Interviewer: How does a small helical binder grip a surface where greasy and aromatic side chains lie among charged ones? The target comes from a Hymenobacter protein containing an alpha-amylase SusG-like C-terminal domain.

Its sequence: MHKLLLAEKRAYKQLLGARVGSAALRVGTPTAYSTANVCAFTKTAGSEQAFVVANVRNSTQAYPLPATLANTTWTYALTGGSFTLGTTLALPAYGYLVLKK

The starting 80-residue minibinder: QNFLEIEDKMKDLVDAAASGKNTKEVKAKFKEIFRAFKKLVKEDPDDKDLRKSLKAFLVIFATFLFDEDDEEELLELFED

Here is the predicted structure of the unmutated complex.
């Protein structure tokens, strides 16, 4: 393979494309909700929000959602489908979500 | 292996991002971590956990960016 990180570069470009449709992802003000094992933050630009949550460990992590995020409905930023957050979120090793509304 | 050190660095960068600042120092740390990932992947390209962790890092980097210059700079790092 002449380009070692081709798949990762493609994934990065898809994430850059998702920013085009989201002022929150482009210029939103971040607010952190991380735990020791899960990187989590919202980005807010006016009425638009993004929620990014990523398990930074090589094991499944249960992430307890902040009250302001629990039981709320979002759109997957990359695929456009609906996702409703509960009160906890199970993330497999290095699993992540990128959500917008 | 440097992989565990990268995980701790990602946690530290998330804590720095909680301050609400996209500073030169935060950007430099993200780029340093990416370069470490490239070295590790070159040494063991079939390590699936390493590849998954790199993708999670890229998600954080891409979604935390505040301006277009960060996007272009990381794209250039893929070329090294």
């Amino acid at each position: 393979m002449h380009k070692l990180l081709l798949a990762e570069k493609r994934a990065y470009k898809q994430l850059l494309g998702a920013r085009v449709g989201s002022a929150a992802l482009r210029v939103g003000t971040p607010t952190a909700y991380s735990t020791a094992n899960v990187c989590a933050f919202t980005k807010t630009a006016g009425s638009e929000q993004a929620f990014v949550v990523a398990n930074v460990r090589n094991s499944t992590q249960a992430y307890p959602l902040p009250a302001t995020l629990a039981n709320t409905t979002w759109t997957y930023a990359l695929t456009g489908g609906s996702f409703t957050l509960g009160t906890t979120l199970a993330l497999p090793a290095y699993g992540y979500l990128v959500l917008k509304k | 292996q440097n992989f565990l050190e990268i995980e701790d660095k990602m946690k530290d960068l998330v804590d720095a991002a909680a301050s609400g600042k996209n500073t030169k120092e935060v950007k430099a740390k993200f780029k340093e971590i990416f370069r470490a990932f490239k070295k590790l992947v070159k040494e063991d390209p079939d390590d699936k956990d390493l590849r998954k962790s790199l993708k999670a890092f890229l998600v954080i980097f891409a979604t935390f960016l505040f301006d277009e210059d960060d996007e272009e700079e990381l794209l250039e790092l893929f070329e090294d």

Designer: It has to cover nonpolar patches while accommodating the charges. Every structure and effect here is computed, so the verdicts come from predictions and not from assays. Each step mutates the binder and is compared with the reference, the best design so far.

Interviewer: Take E7R/L58G/F61L/E71S. Binder E7 pairs with target R57 and hydrogen-bonds to Y94, L58 and F61 rest on target Y12, and E71 pairs with R19.

Designer: The predicted effect is negative, and the pose shifts. R7 puts a positive charge beside target R57, G58 has no lasting contact, L61 moves to target F41, and S71 offers R19 only a hydrogen bond. Repulsion and lost packing may both contribute.

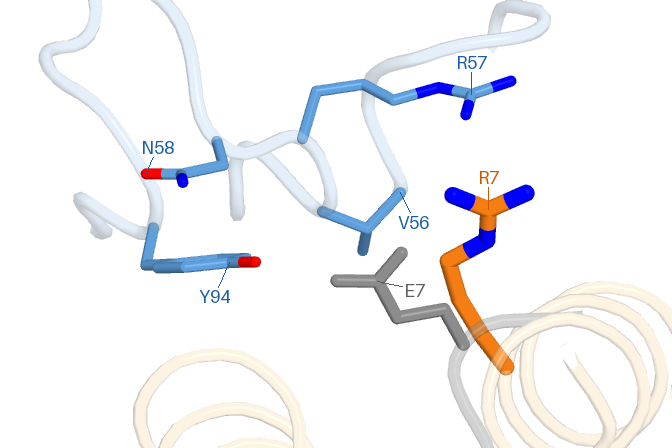
E7R near target R57 and Y94, with the old side chain gray, the new one orange and target residues blue. These views use one predicted model apiece and draw its polar contacts as dashes; the text counts only contacts that most of the models share.

Interviewer: What about D49A/S53L/E79D? D49 hydrogen-bonds to target N58, S53 touches Y94, and E79 forms a salt bridge with K9.

Designer: Computed binding stays about level. A49 gives up its hydrogen bond, L53 still meets target Y94, and D79 keeps K9 while adding H2. The N58 bond seems dispensable, or its loss is offset.

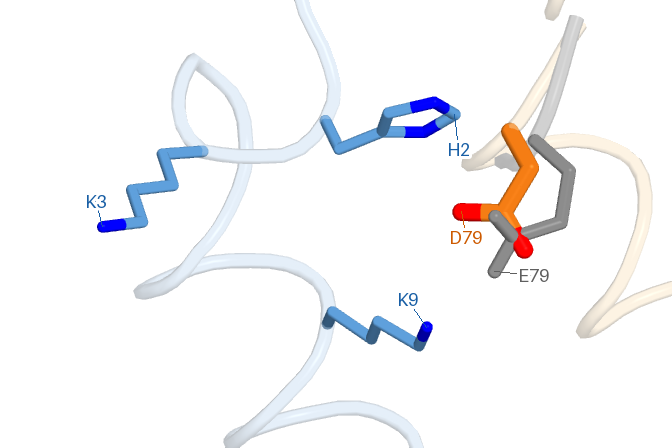
E79D beside target H2, K3 and K9.

Interviewer: And E7D/K11R/D49A? E7 engages target R57 and Y94, K11 lies against A36, and D49 bonds to N58.

Designer: This is predicted to bind better and becomes the reference. D7 keeps the R57 salt bridge, although R11 brings a like charge close. Elsewhere, binder F66 gains target V27 and F64 gains a backbone hydrogen bond to K43. The local contacts don't explain the improvement, and no mutation can be singled out.

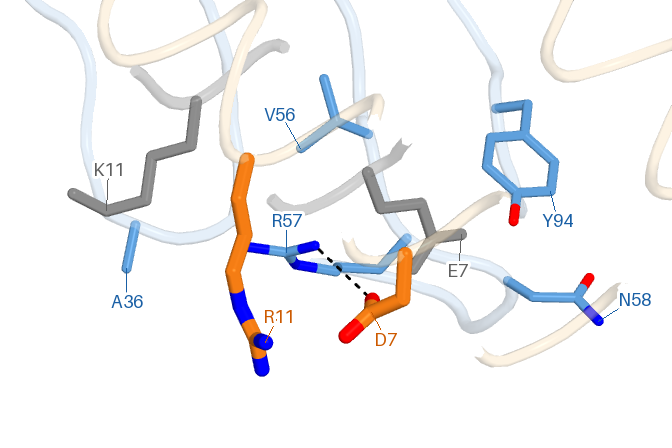
E7D/K11R near target A36, R57 and Y94.

Interviewer: Next is S53L/T63L/L75D. S53 touches target Y94, T63 sits among L25, V52 and V98, and L75 covers K9, Y12, K13 and L16.

Designer: Computed binding goes down. L53 stays on Y94 and L63 adds target L15 and R19, but D75 trades its packing for a salt bridge to K13. That lost nonpolar cover is a plausible cause.

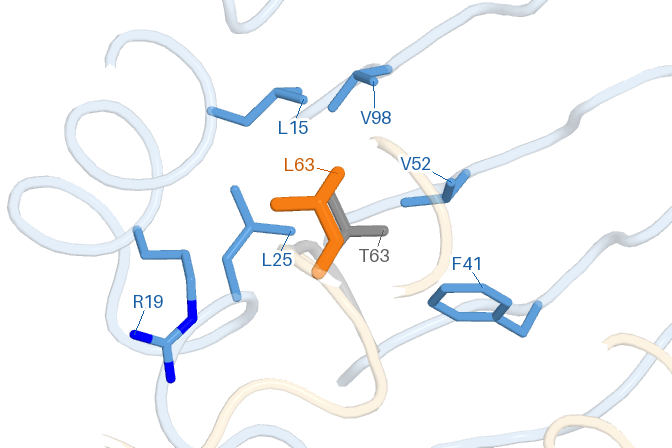
T63L among target L15, R19, L25, V52 and V98.

Interviewer: How does F34I/V41L/V59M/L75W fare? In the second helix, F34 grazes target L5 and V41 contacts L4 and L5. V59 meets target L15 and Y96, and L75 spans K9 to L16.

Designer: It is expected to hurt. M59 adds target A11, but I34 loses touch, L41 drops L4 and W75 drops L16. The larger side chains may simply fit less well.

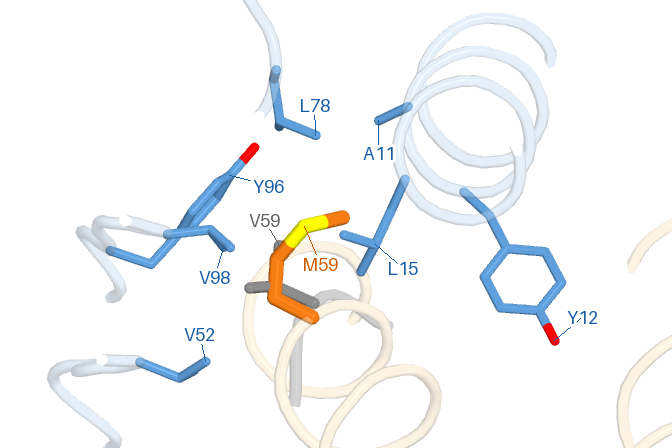
V59M near target A11, L15 and Y96.

Interviewer: Consider S53L/I60V/E79D. I60, in the third helix, rests on target C39 and A54, while S53 meets Y94 and E79 pairs with K9.

Designer: The predicted effect is strongly negative. L53 and D79 keep their partners, but V60 only skims the target's strands. The other two mutations were part of a neutral step on the earlier reference, so suspicion falls on valine being a carbon too short.

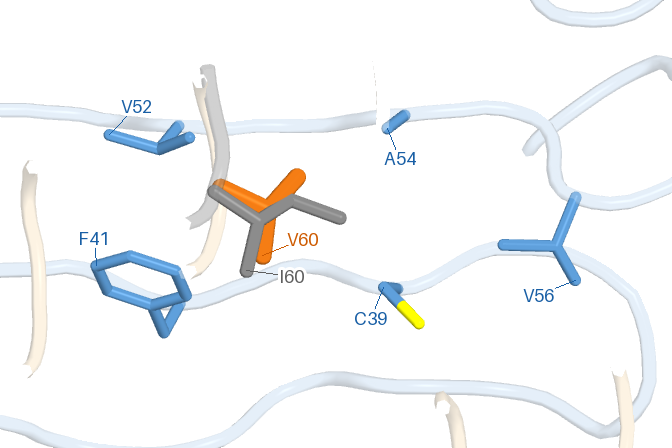
I60V facing target C39, F41, V52 and A54.

Interviewer: Then M10A/S53L/L75E? M10 lies on target V56 and Y94, S53 also on Y94, and L75 along the helix bearing Y12.

Designer: That is predicted to bind much worse. A10 no longer reaches the target, L53 keeps Y94, and E75 swaps packing for salt bridges with K9 and K13. Complementary charge apparently fails to make up for the nonpolar contact removed.

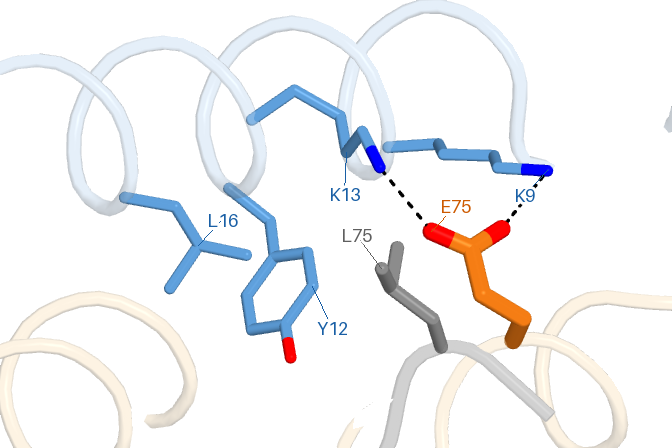
L75E beside target K9, Y12, K13 and L16.

Interviewer: What happens with R51Y/K52I/L54R? R51 bonds to the backbone of target L4 and pairs with E8, K52 leans on Y94, and L54 touches E8.

Designer: Computed binding falls sharply. Y51 merely rests against L4, I52 keeps Y94, and R54 takes over the E8 salt bridge. Relocating the arginine doesn't restore the backbone hydrogen bond, which may matter for holding the target's N-terminal stretch.

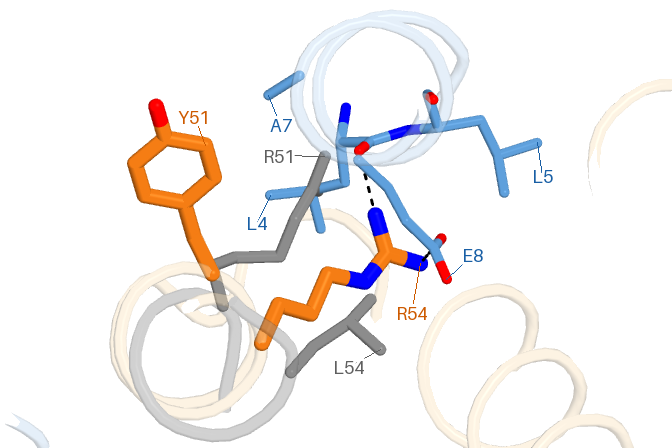
R51Y/L54R near target L4, L5 and E8.

Interviewer: Now A56V/F66A/E79R. A56 brushes target Y94 and Y96, and E79 pairs with K9. F66, in a loop, contacts target V27, G28, P30 and K43, with a backbone bond to R19.

Designer: The predicted effect is neutral. V56 settles on target Y94, A66 keeps only the backbone bond, and R79 loses the salt bridge. The loop's ring and the terminal charge pair look expendable, unless the valine compensates.

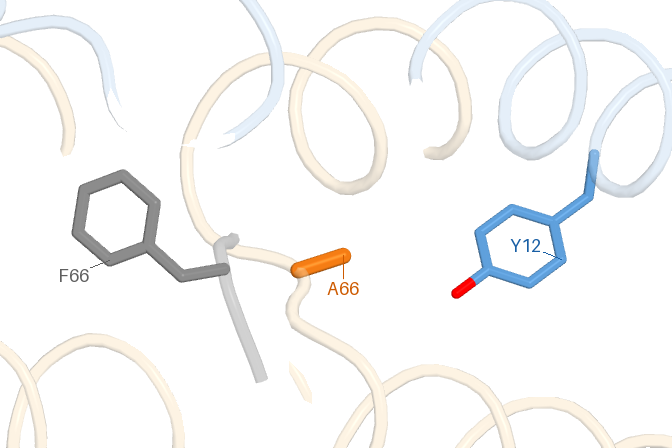
F66A with target Y12, the old binder laid onto the new pose.

Interviewer: And K42D/L58M/I60P/E71I? K42 touches target M1, L58 meets E8, and I60 covers C39 and A54. E71 contacts target Y12 and L16 and pairs with R19.

Designer: This is computed to be highly unfavorable. D42 hardly makes contact, M58 adds target Y12, P60 shifts to F41, and I71 retains only L16. Proline probably strains the third helix, and isoleucine cannot balance R19's charge.

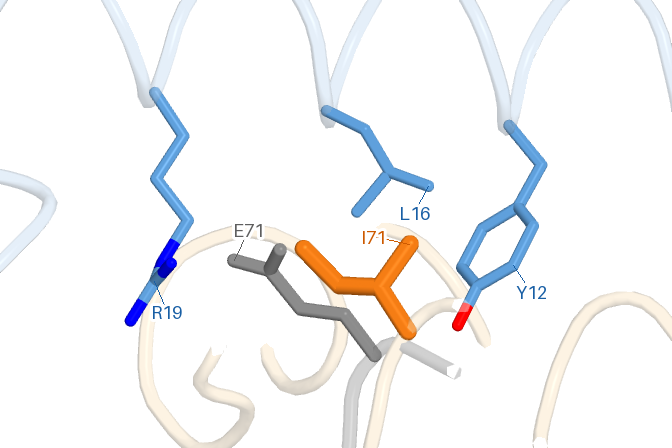
E71I beside target Y12, L16 and R19.

Interviewer: Take S53L/F61I/E71Y, where S53 touches target Y94, F61 rests on Y12, and E71 pairs with R19.

Designer: It is expected to hurt badly. L53 holds its place, but I61 loses the target, and Y71 packs against L16 and R19 with a hydrogen bond replacing the salt bridge. Losing both the ring contact and the charge pair could explain it.

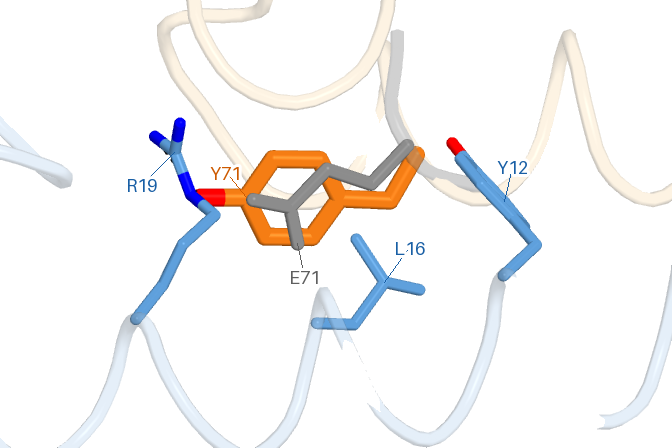
E71Y near target Y12, L16 and R19.

Interviewer: What of A18R/K38R/F61N/D80E? A18 and D80 only graze target A32 and M1, K38 lies on L5, and F61 on Y12.

Designer: The design is predicted to bind worse. R18 and E80 remain marginal, and R38 keeps L5. N61 leaves target Y12, making the missing phenylalanine the likeliest culprit.

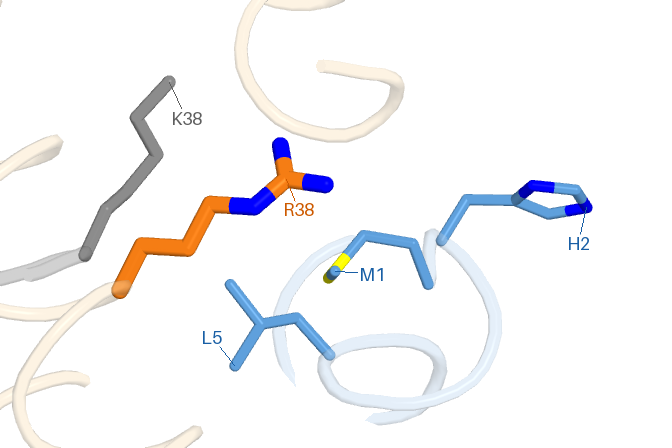
K38R near target M1, H2 and L5.

Interviewer: Next, V14L/A17F/K42V/V59S. V14 touches target V56, A17 skims A32 and C39, K42 meets M1, and V59 contacts L15 and Y96.

Designer: Computed binding drops steeply. L14 moves to target C39, F17 reaches P30 and A32, V42 keeps M1, and S59 loses L15. A small polar residue probably suits that greasy spot poorly, though the added bulk in the first helix could also interfere.

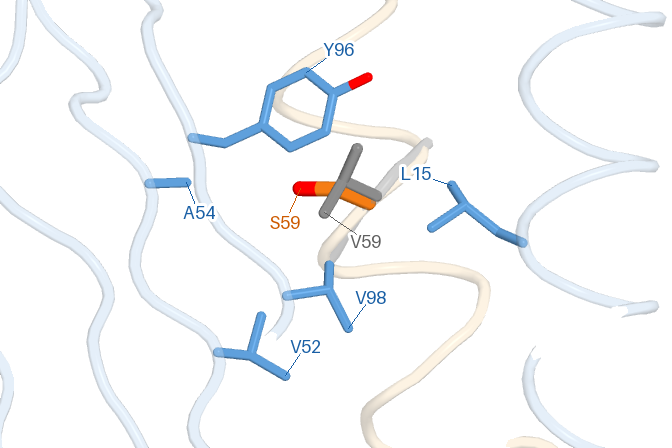
V59S near target L15, V52 and Y96.

Interviewer: How about V41I/D70I/E71W? V41 contacts target L4 and L5, D70 barely reaches Y12, and E71 pairs with R19.

Designer: The predicted effect is negative. I41 and I70 make much the same contacts as before. W71 covers target L16 and R19 but forms no salt bridge, again suggesting that R19 prefers an acid nearby.

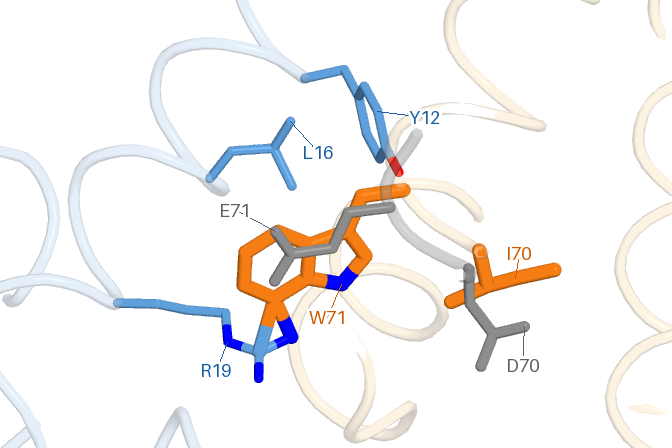
E71W/D70I beside target Y12, L16 and R19.

Interviewer: And F3M/F64L/L65Y? F3 grazes target N58, F64 lies on P30 and F41, and the backbone of L65 bonds to R19.

Designer: Computed binding is essentially unchanged. M3 and Y65 make only glancing contact, while L64 loses target P30 but keeps F41 and a backbone bond to K43. Position 64 seems not to need a ring.

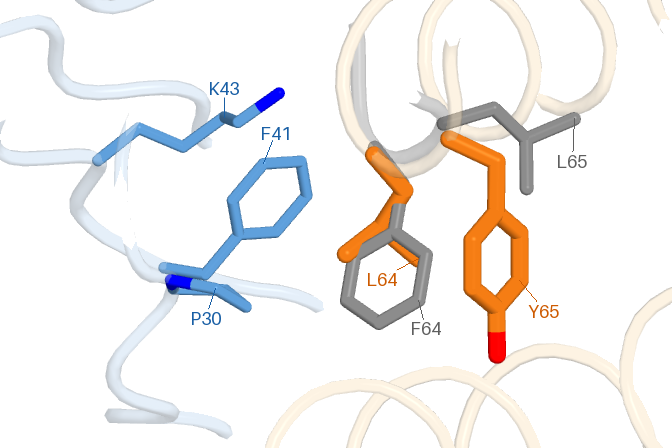
F64L/L65Y near target P30, F41 and K43.

Interviewer: Consider A18V/T63L/F64L/E68D. A18 skims target A32, T63 sits among L25, V52 and V98, F64 covers P30 and F41, and E68 has no stable partner.

Designer: This is computed to be favorable and becomes the reference. V18 packs against target A32, L63 adds L15 and R19, L64 holds P30 and F41, and D68 forms a salt bridge with R19. Fuller packing and the new charge pair may both help. T63L also appeared in an unfavorable step, alongside L75D, so it can't take the credit alone.

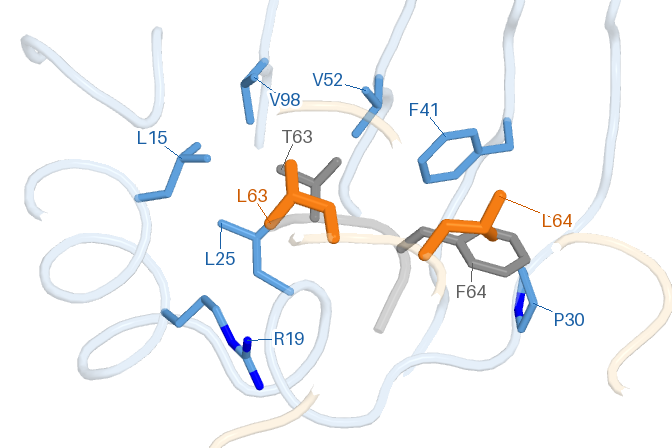
T63L/F64L among target L15, R19, L25, P30 and F41.

Interviewer: Which design comes out best overall?

Designer: That one, carrying E7D/K11R/A18V/D49A/T63L/F64L/E68D. It is predicted to bind better than the start, with a confidently modelled interface.

Its sequence: QNFLEIDDKMRDLVDAAVSGKNTKEVKAKFKEIFRAFKKLVKEDPDDKALRKSLKAFLVIFALLLFDDDDEEELLELFED

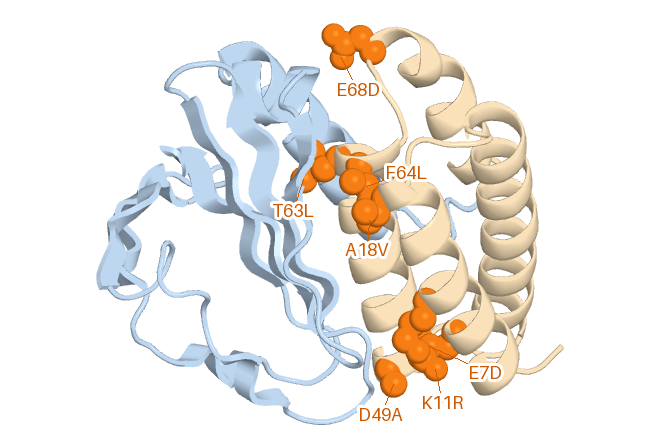
The final complex, with the target pale blue, the binder pale orange and side chains differing from the start as orange spheres.

Interviewer: So what does this target want from a binder?

Designer: With mutations always grouped, these are inferences. The predictions favor a nonpolar third helix: binder V59 on target L15 and Y96, I60 on C39 and A54, and leucines at 63 and 64 against the patch around L25 and F41. Binder L74, L75 and F78 cover target Y12, and V41 meets L4 and L5. They also favor binder R51 bonding to target L4 and E8, and an acid near R19, a role that D68 takes over from E71 in the final model.

They disfavor valine or proline at binder position 60, serine at 59, and acids at 75, even when those form salt bridges. Every step replacing binder F61 or E71 also lowers computed binding, so both are best kept, although the final model shows no steady target contact for F61.